The starting design is a 117-residue nanobody that finds no well-defined resting place on its target, a bacterial Rieske domain-containing protein. All structures and binding effects described here are computed predictions, and none is an experimental result.

Target sequence: MFRRLFDRNKTEGPAILGTEPQATVGLRVTYVQCANVRDLHPGEIKPVRVRGGHELALAVINGRVHAFEAYCPHQAWPLKWSEAENGADGTPNLICGLHGWRFCLDTGVTIDPPSMGDLAVYPTRVTDGVVYVGLPGVM

Starting nanobody: QVQLQESGGGLVQAGGSLRLSCKASGIISSIFSMTWYRQAPGKERELVALINNRGKKKTVDSVKGRFTISRDNVQNTVYLEMNNLKPEDTAVYYCNAPLLNSLDDYWGQGTQVTVSS

The two are predicted to dock like this:
């Protein structure tokens, strides 16, 4: 056995993991590369473009990468200017910076105001420092 | 309802400074954010800066480092400090108040900023 073990605890922070939102359970998805973990900074929401020019946003919250649509379903305002905080059940919520719409990042449901359009959320995987997002359907 | 009154516009030479004010009155507890937009003749209205009631501040790249947004919660007034003004900053500047969890926004009447070369 000659695999050199680098002490990842000395040179890297805690591992960054993917998410499996409840909204995506049972959906068939295709994972596509969308970012490198080194480009995701705490407290920042990073817009990314995937296949076909579809824009998404990524945020690292509680050590996990969350992926969602880049624009608020209300008036298409950029969610890169949103904020995250934990909801009462410990699940991260996203708060749009313009009108304060609140979304649950596990379900995509608009918590405030209820009855409004939901935010699409996506599963993610992290492998070898690369972030993949699961997109439903075929290309 | 919410009323917004802008002030502080005017004529200034390139390189100069102005401070715009937007005073909010009425039922202001429903305001979530305050934004500045500008519209030059023949152009679409564009975002300049935002401050929200969670303390988040944003300025667009074209004015970053030159414009600063701030808020006085006692006077219910938002400021846009504009430094190193350029002729391309010439526009009517509008204050906008997006309401918390609402489809409604309120707008001021605008204040003219003219930057001469």
């Amino acid at each position: 056995m000659f695999r050199r073990l680098f002490d990842r605890n000395k040179t890297e922070g805690p591992a960054i993991l993917g998410t499996e939102p409840q909204a995506t359970v049972g959906l068939r998805v295709t994972y596509v590369q969308c970012a490198n973990v080194r480009d995701l900074h705490p407290g920042e929401i990073k817009p990314v473009r995937v296949r076909g020019g579809h824009e998404l946003a990524l945020a690292v919250i509680n050590g996990r990468v969350h992926a969602f649509e880049a624009y608020c379903p209300h008036q298409a305002w950029p969610l890169k200017w949103s904020e995250a905080e934990n909801g009462a059940d410990g699940t991260p919520n996203l708060i749009c910076g313009l009108h304060g719409w609140r979304f649950c990042l596990d379900t995509g449901v608009t918590i405030d105001p209820p009855s409004m359009g939901d935010l699409a959320v996506y599963p993610t995987r992290v492998t070898d420092g690369v972030v993949y997002v699961g997109l439903p359907g075929v290309m | 309802q919410v009323q917004l009154q802008e002030s502080g516009g005017g004529l200034v030479q390139a390189g100069g400074s102005l401070r715009l004010s937007c005073k909010a009155s009425g039922i202001i507890s429903s305001i979530f954010s305050m934004t500045w937009y500008r519209q030059a003749p023949g152009k679409e209205r564009e975002l300049v800066a935002l401050i929200n009631n969670r303390g988040k501040k944003k300025t667009v790249d074209s004015v970053k480092g030159r414009f600063t947004i701030s808020r006085d919660n006692v006077q219910n007034t938002v400021y846009l400090e504009m430094n190193n003004l350029k002729p391309e900053d010439t526009a009517v500047y509008y204050c906008n108040a997006p309401l918390l969890n609402s489809l409604d926004d309120y707008w001021g009447q605008g204040t003219q900023v003219t930057v001469s070369s």

Residues are numbered sequentially along each chain, not by an antibody scheme.

The first design is Leu99→Met + Asp105→Ser, both in the binder's CDR3 loop, where neither original residue has a partner that can be assigned. The calculation disfavors the pair. The nanobody's placement remains uncertain, so contacts cannot explain the result, and the starting sequence is retained.

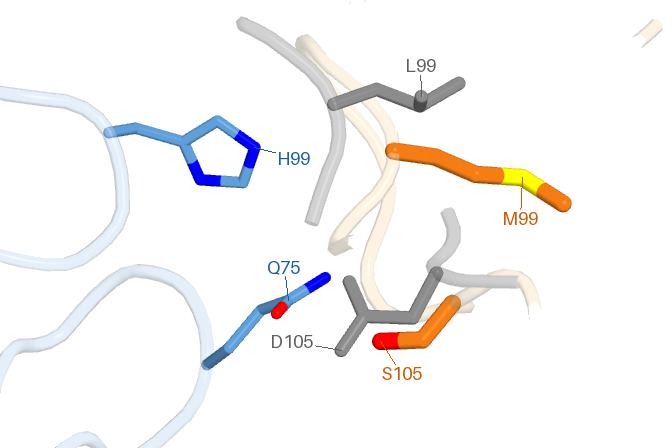
Leu99→Met + Asp105→Ser near target Gln75 and His99, with the old binder laid onto the new pose, old side chains in gray, new ones in orange and target residues in blue. Each close-up shows one of several predicted models, with close polar atoms joined by dashes; the description keeps to bonds found in a majority of the models.

Pro98→Ala + Leu103→Thr changes two other CDR3 residues with no defined partners. This is predicted to boost binding and becomes the best design so far. The nanobody now has a definite position, with Ala98 against target Leu98 and His99, and Thr103 against target His74. Removing proline may free the loop to fit this surface, and threonine may suit a histidine neighbor better than leucine does, but the two effects cannot be separated.

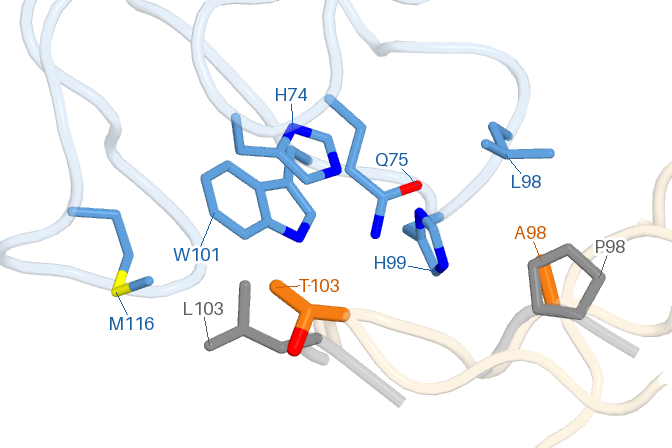
Pro98→Ala + Leu103→Thr with target His74, Gln75, Leu98, His99, Trp101 and Met116.

Phe32→Trp enlarges a CDR1 ring that lies along the target from Gly97 to Gly100. The modelled interaction is about as strong as before, and Phe32 stays. Tryptophan touches target Ile95, Leu98, His99 and Gly100 and hydrogen-bonds to the target backbone at Cys96 and Gly97. Binder Ser33, Asn52 and Asp104 also gain hydrogen bonds, but binder Arg54 no longer rests against target Glu83 and Ile95. The gains and losses may cancel.

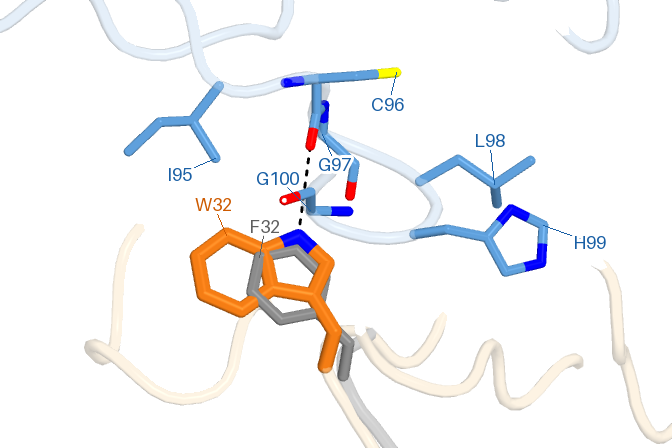
Phe32→Trp beside the target stretch from Ile95 to Gly100.

Phe32→Tyr adds a hydroxyl to the same ring over target Gly97 to Gly100. The calculation has no real preference, so the mutation is not kept. Tyrosine covers the same residues, and the backbone of binder Asp104 gains a hydrogen bond to target His99. With all three aromatic residues performing alike, a flat ring over this glycine-rich stretch seems sufficient.

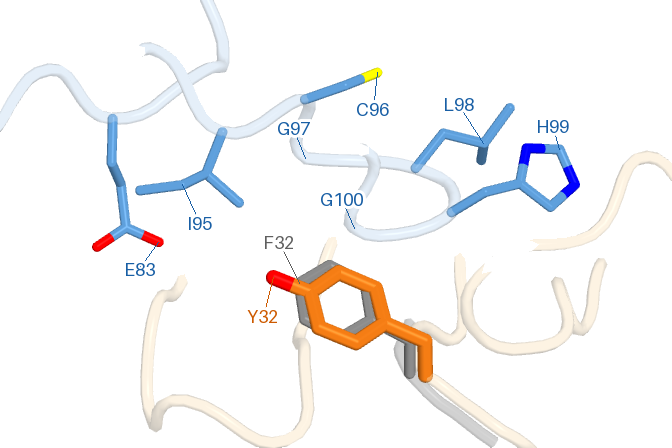
Phe32→Tyr with target Glu83 and Ile95 through Gly100.

In CDR2, Lys58→Ser shortens a side chain that leans on target Trp81. The modelled interaction gets stronger, and Ser58 is carried forward. Serine still touches Trp81, so no new contact explains the gain. A small residue may keep that contact without the cost of confining a long, charged chain.

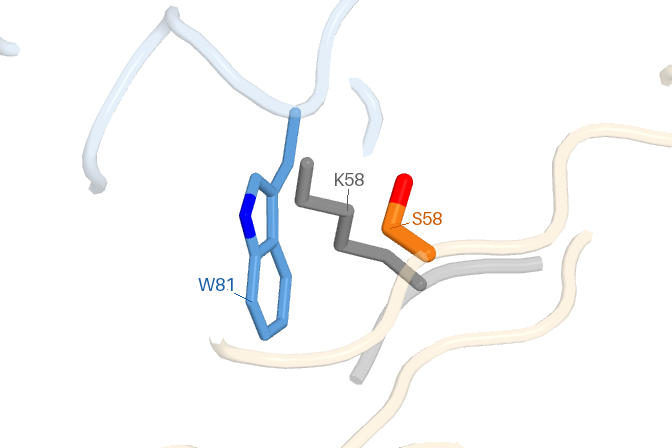
Lys58→Ser next to target Trp81.

Arg54→Tyr replaces a CDR2 arginine that lies against target Glu83 and Ile95 and forms salt bridges with Glu83 and Glu85, close to the like charge of target Arg102. The mutation is predicted to diminish binding greatly and is dropped. The nanobody can no longer be placed reliably. A neutral ring cannot replace the salt bridges, which probably anchor the loop and outweigh any repulsion from the target's arginine.

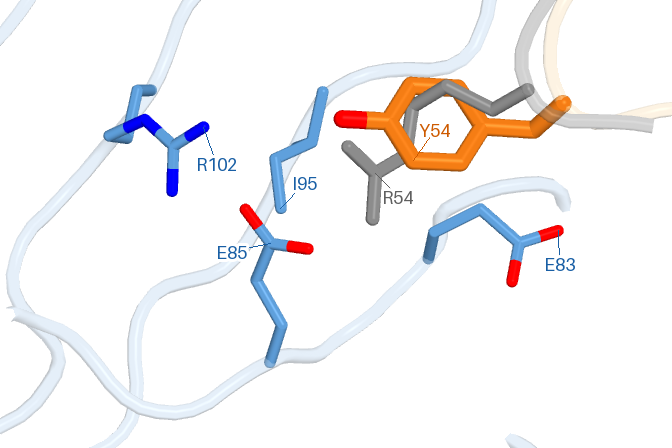
Arg54→Tyr among target Glu83, Glu85, Ile95 and Arg102.

The next design is Ser33→Tyr + Leu100→Thr + Thr103→Tyr + Asp104→Ile. Ser33, in CDR1, touches target Leu98 and hydrogen-bonds to its backbone. The three CDR3 residues each graze target His99, with Leu100 also near target Gly100 and Thr103 near target Gln75 and Trp101. This is expected to be a far weaker binder and is set aside. It has no dependable binding position. Tyrosine may be too bulky for the place of Ser33, though any of the four mutations could contribute.

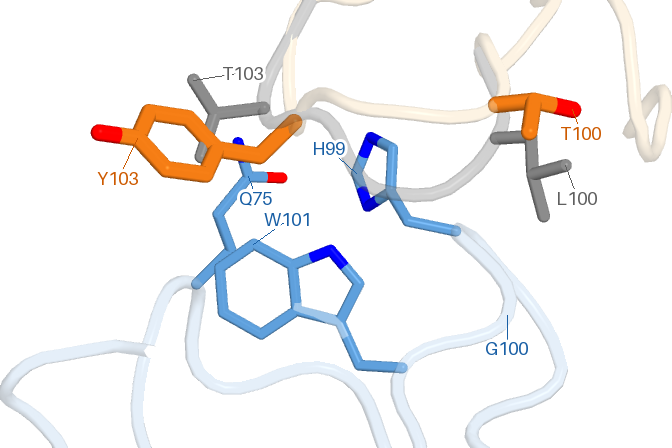
Thr103→Tyr and Leu100→Thr, with the variant laid onto the earlier design's pose, near target Gln75, His99, Gly100 and Trp101.

Leu100→Lys puts a positive charge where the binder only brushes target His99 and Gly100. Predicted binding is essentially unchanged, and the best design so far keeps its leucine. Lysine hydrogen-bonds to the backbone of target Gly100 and forms a salt bridge with target Asp112, which also gains a hydrogen bond from binder Asn101. These polar contacts may do little more than repay the cost of displacing water.

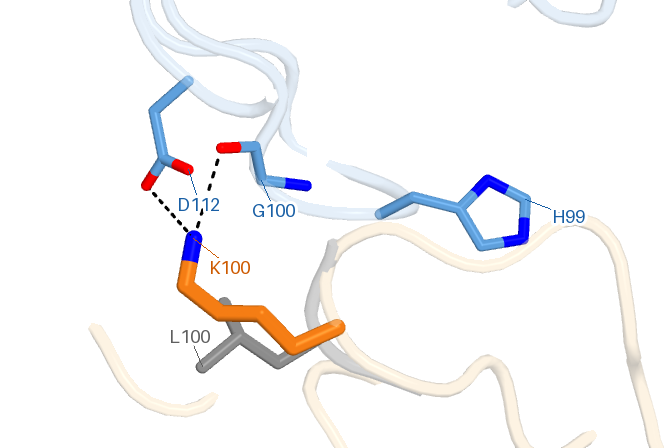
Leu100→Lys with target His99, Gly100 and Asp112.

Leu99→Ile + Leu100→Lys + Ser102→Thr combines that lysine with two conservative CDR3 mutations. Both leucines lightly touch target His99, Leu100 also skims target Gly100, and the Ser102 backbone hydrogen-bonds to target His99 and Trp101. The calculation favors the combination, and all three mutations are adopted. Ile99 and Lys100 only graze target His99, and Thr102 keeps the backbone bond to target Trp101. New hydrogen bonds join binder Asn101 to target Asp112 and the binder's Asp104 backbone to target His99. Each has appeared before without a benefit, so neither alone explains this one. The β-branched isoleucine and threonine might help hold the loop in shape.

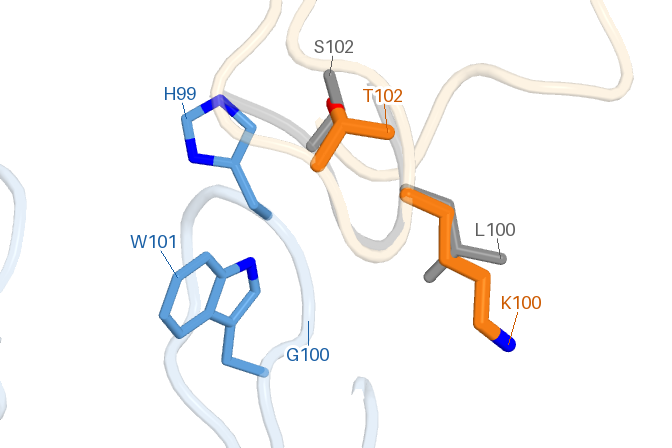
Ser102→Thr and Leu100→Lys beside target His99, Gly100 and Trp101.

Ser33→Ala + Arg54→Leu + Thr103→Gln alters all three binding loops. Ser33 bonds to the backbone of target Leu98, Arg54 pairs with target Glu83 and Glu85, and Thr103 rests on target His74 and Trp101. The modelled interaction gets much weaker, and the design is discarded. Ala33 still touches target Leu98, Leu54 meets target Glu83 and Ile95, Gln103 extends its contacts to target Met116, and binder Thr35 settles against target Trp77. However, the serine's hydrogen bond and the arginine's salt bridges are gone, which suggests that added packing cannot substitute for them.

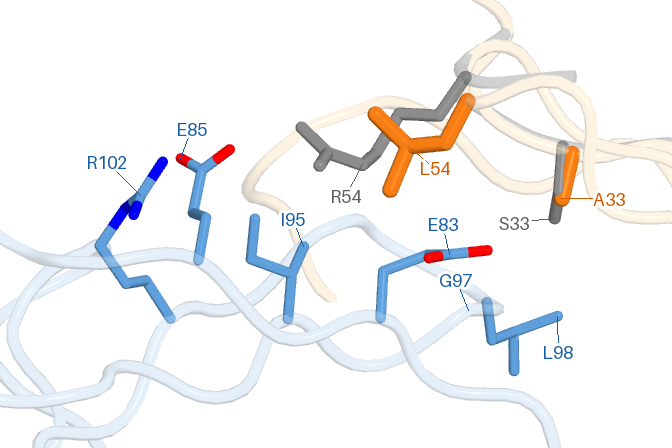
Arg54→Leu and Ser33→Ala with target Glu83, Glu85, Ile95, Gly97, Leu98 and Arg102.

Arg54→Thr + Lys56→Tyr + Lys100→Gly + Thr103→Glu spans CDR2 and CDR3. Beforehand, Arg54 bridges the target's two glutamates, Lys56 lies on target Trp81, Lys100 skims target His99, and Thr103 meets target His74 and Trp101. The set is strongly disfavored by the calculation and is not kept. No clear binding arrangement survives. Removing three positive charges and adding a negative one probably suits this site's acidic residues poorly, and glycine may also loosen CDR3.

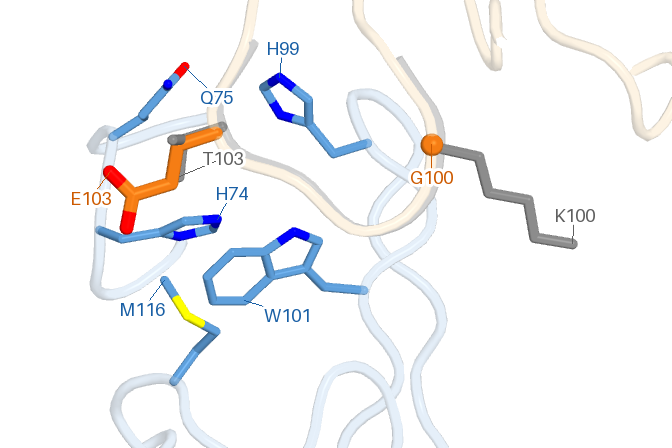
Thr103→Glu and Lys100→Gly near target His74, Gln75, His99, Trp101 and Met116.

Met34→Val + Asn52→Thr + Asn96→Leu + Ile99→Leu involves residues with little direct contact. Met34 in CDR1 and Asn96 in CDR3 have no consistent partner, Asn52 in CDR2 brushes target Glu83 and Gly97, and Ile99 brushes target His99. The result is expected to be a stronger binder and becomes the best design so far, with position 99 back at its original leucine. Thr52 sits against target Gly97, Leu96 and Leu99 graze target Leu98 and His99 respectively, and Val34 stays out of contact. Binder Leu50 also reaches target Gly97, while Ser33 gains a hydrogen bond to that glycine's backbone and loses its packing against target Leu98. A closer fit around the glycine is a plausible cause, though no single mutation can be credited.

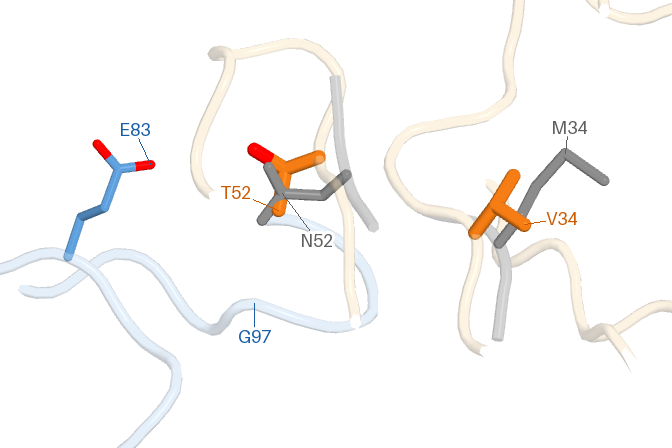
Asn52→Thr and Met34→Val with target Glu83 and Gly97.

Next comes Arg54→His + Ala98→Val + Asn101→Thr. Arg54 holds target Glu83 and Glu85, and Ala98 fits against target Leu98 and His99. Asn101 shares a backbone-to-backbone hydrogen bond with target His99, bonds to target Asp112 and touches target Pro113. Binding is predicted to diminish sharply, so none of these is retained. The nanobody's position becomes uncertain. Histidine is shorter than arginine and mostly uncharged, valine may crowd the alanine's niche, and threonine may not reach the aspartate, but their shares of the loss are unknown.

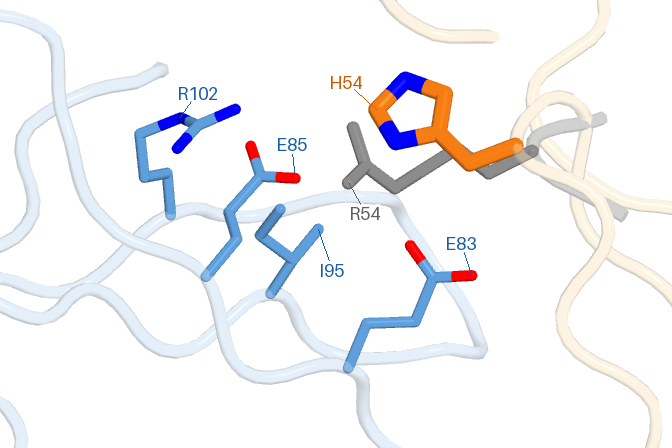
Arg54→His among target Glu83, Glu85, Ile95 and Arg102.

Ser33→Arg + Thr35→Arg + Arg54→Lys + Asp104→Ser again touches every loop. Ser33 bonds to the target backbone at Gly97 and Leu98, and its CDR1 neighbor Thr35 lightly contacts target Trp77 and Leu98. Arg54 makes its salt bridges, and the Asp104 backbone bonds to target His99. The calculation heavily disfavors this design, and it is dropped. With no trustworthy placement, new contacts cannot be assigned. Two arginines probably overfill the space left by small CDR1 residues, so whether lysine alone could serve at position 54 remains open.

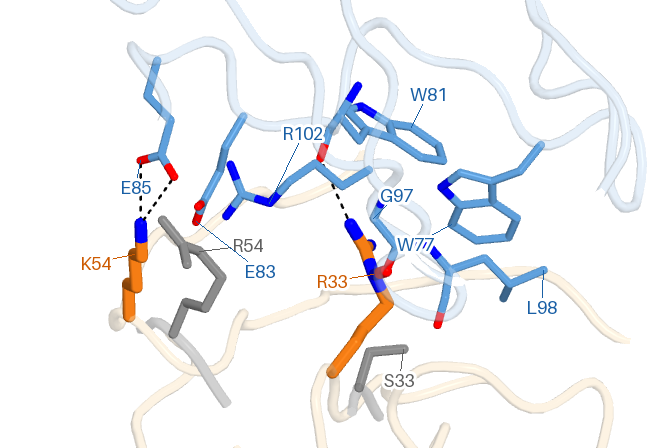
Ser33→Arg and Arg54→Lys with target Trp77, Trp81, Glu83, Glu85, Gly97, Leu98 and Arg102.

Leu50→Asn places an amide in CDR2 where leucine touches target Trp77, Trp81 and Gly97. The mutation is predicted to boost binding and is carried forward. Asparagine keeps contact with both tryptophans and hydrogen-bonds to the Gly97 backbone. Being close to leucine in size, it likely fills the same space while satisfying a polar group that leucine could only cover.

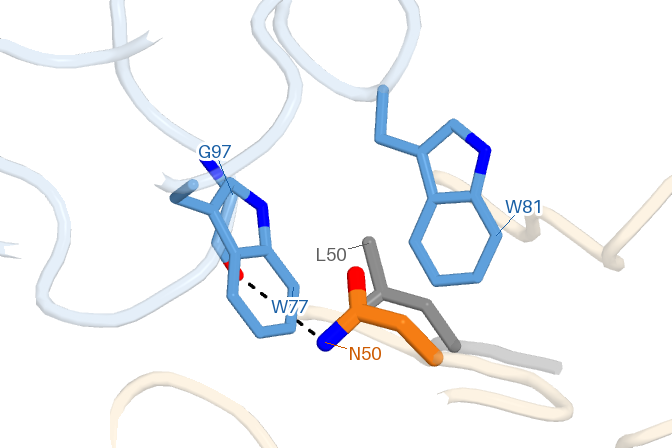
Leu50→Asn beside target Trp77, Trp81 and Gly97.

Phe32→Tyr + Asn50→Arg + Asp105→Trp changes the ring over target Gly97 to Gly100, the asparagine beside the target's tryptophans, and an aspartate that hydrogen-bonds to target His99. The modelled interaction becomes far weaker, and the best design so far stands. Tyr32 keeps the ring's contacts, and Arg50 still touches the tryptophans and bonds to target Gly97. Trp105 lies on target Leu98 without the bond to His99. Binder Val60 gains contact with target Trp81, but binder Thr35, Leu47 and Thr52 lose their packing against target Trp77, Pro78 and Gly97 respectively. Since Tyr32 alone makes little difference in an earlier design, crowding by arginine or the loss of the aspartate's bond is the likelier cause.

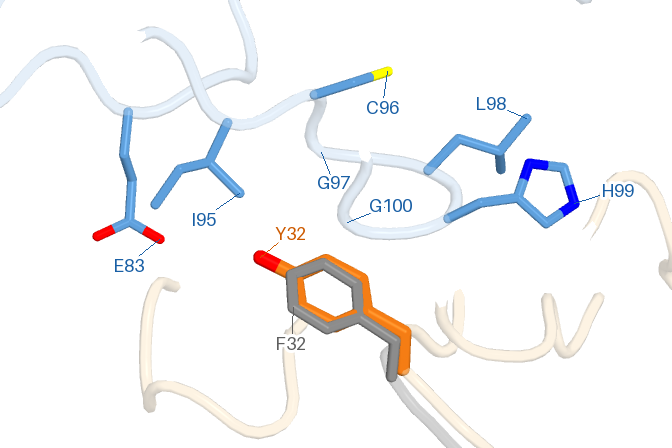
Phe32→Tyr alongside target Glu83 and Ile95 through Gly100.

Ser33→Pro + Lys100→Asn + Asp104→Asn replaces the serine bonded to target Gly97 and Leu98, a lysine at the edge of target His99, and an aspartate whose backbone bonds to that histidine. This is expected to be a much weaker binder and is not adopted. Pro33 touches target Leu98 without hydrogen bonding, Asn100 grazes target His99 and Gly100, and Asn104 has no lasting contact. Binder Phe32 loses its hold on target Gly97 to His99. Binder Thr52 and Lys56 gain hydrogen bonds to target Glu83 and the Ser82 backbone, and Val60 meets target Trp81, apparently without compensating. Proline cannot donate a hydrogen bond and may distort CDR1, although its effect is not isolated here.

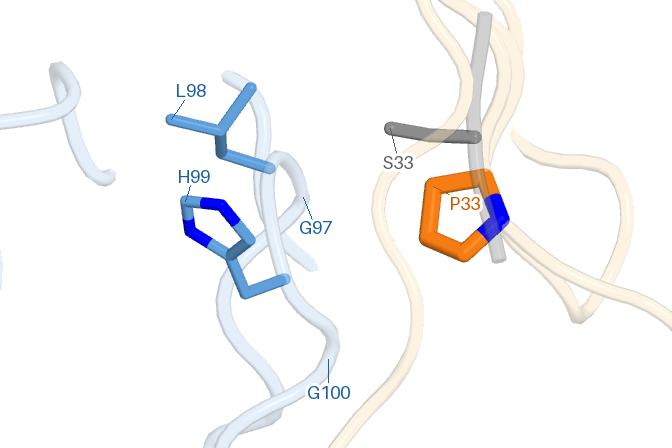
Ser33→Pro with target Gly97, Leu98, His99 and Gly100.

The best design overall is the one completed by Leu50→Asn. It carries Met34→Val + Leu50→Asn + Asn52→Thr + Lys58→Ser + Asn96→Leu + Pro98→Ala + Leu100→Lys + Ser102→Thr + Leu103→Thr, has a confidently modelled interface, and is predicted to bind far better than the starting nanobody.

Final sequence: QVQLQESGGGLVQAGGSLRLSCKASGIISSIFSVTWYRQAPGKERELVANITNRGKKSTVDSVKGRFTISRDNVQNTVYLEMNNLKPEDTAVYYCLAALKNTTDDYWGQGTQVTVSS

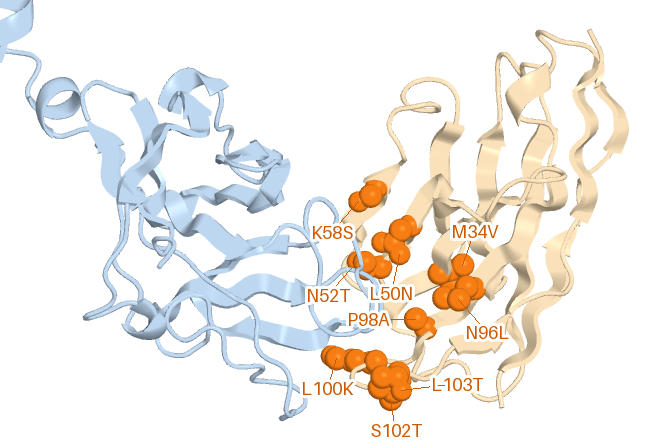
The whole final complex, with the target in pale blue, the binder in pale orange and side chains that differ from the start as orange spheres.

Against this target, the predictions favor a binder that surrounds the target's Gly97 to Trp101 stretch with close-fitting residues and hydrogen bonds. On the binder, that means an aromatic ring at 32, serine at 33 and asparagine at 50 to bond to the target backbone, and compact residues such as Thr52 and Ala98. In CDR3, the backbones of Asn101, Thr102 and Asp104, together with the Asp105 side chain, bond to target His99 and Trp101, with binder Thr103 resting on that tryptophan. Binder Thr35, Leu47, Asn50 and a small Ser58 cover the patch formed by target Trp77 and Trp81, while Arg54 supplies a long, positive side chain for target Glu83 and Glu85.

The calculation strongly disfavors every design that replaces binder Arg54 or Ser33, although only Arg54→Tyr is tested alone. It also disfavors combinations that put bulky residues at binder positions 33, 35, 50 or 105. Extra contacts do not by themselves improve predicted binding, least of all when they come at the expense of the salt bridges or the hydrogen bonds to the target backbone.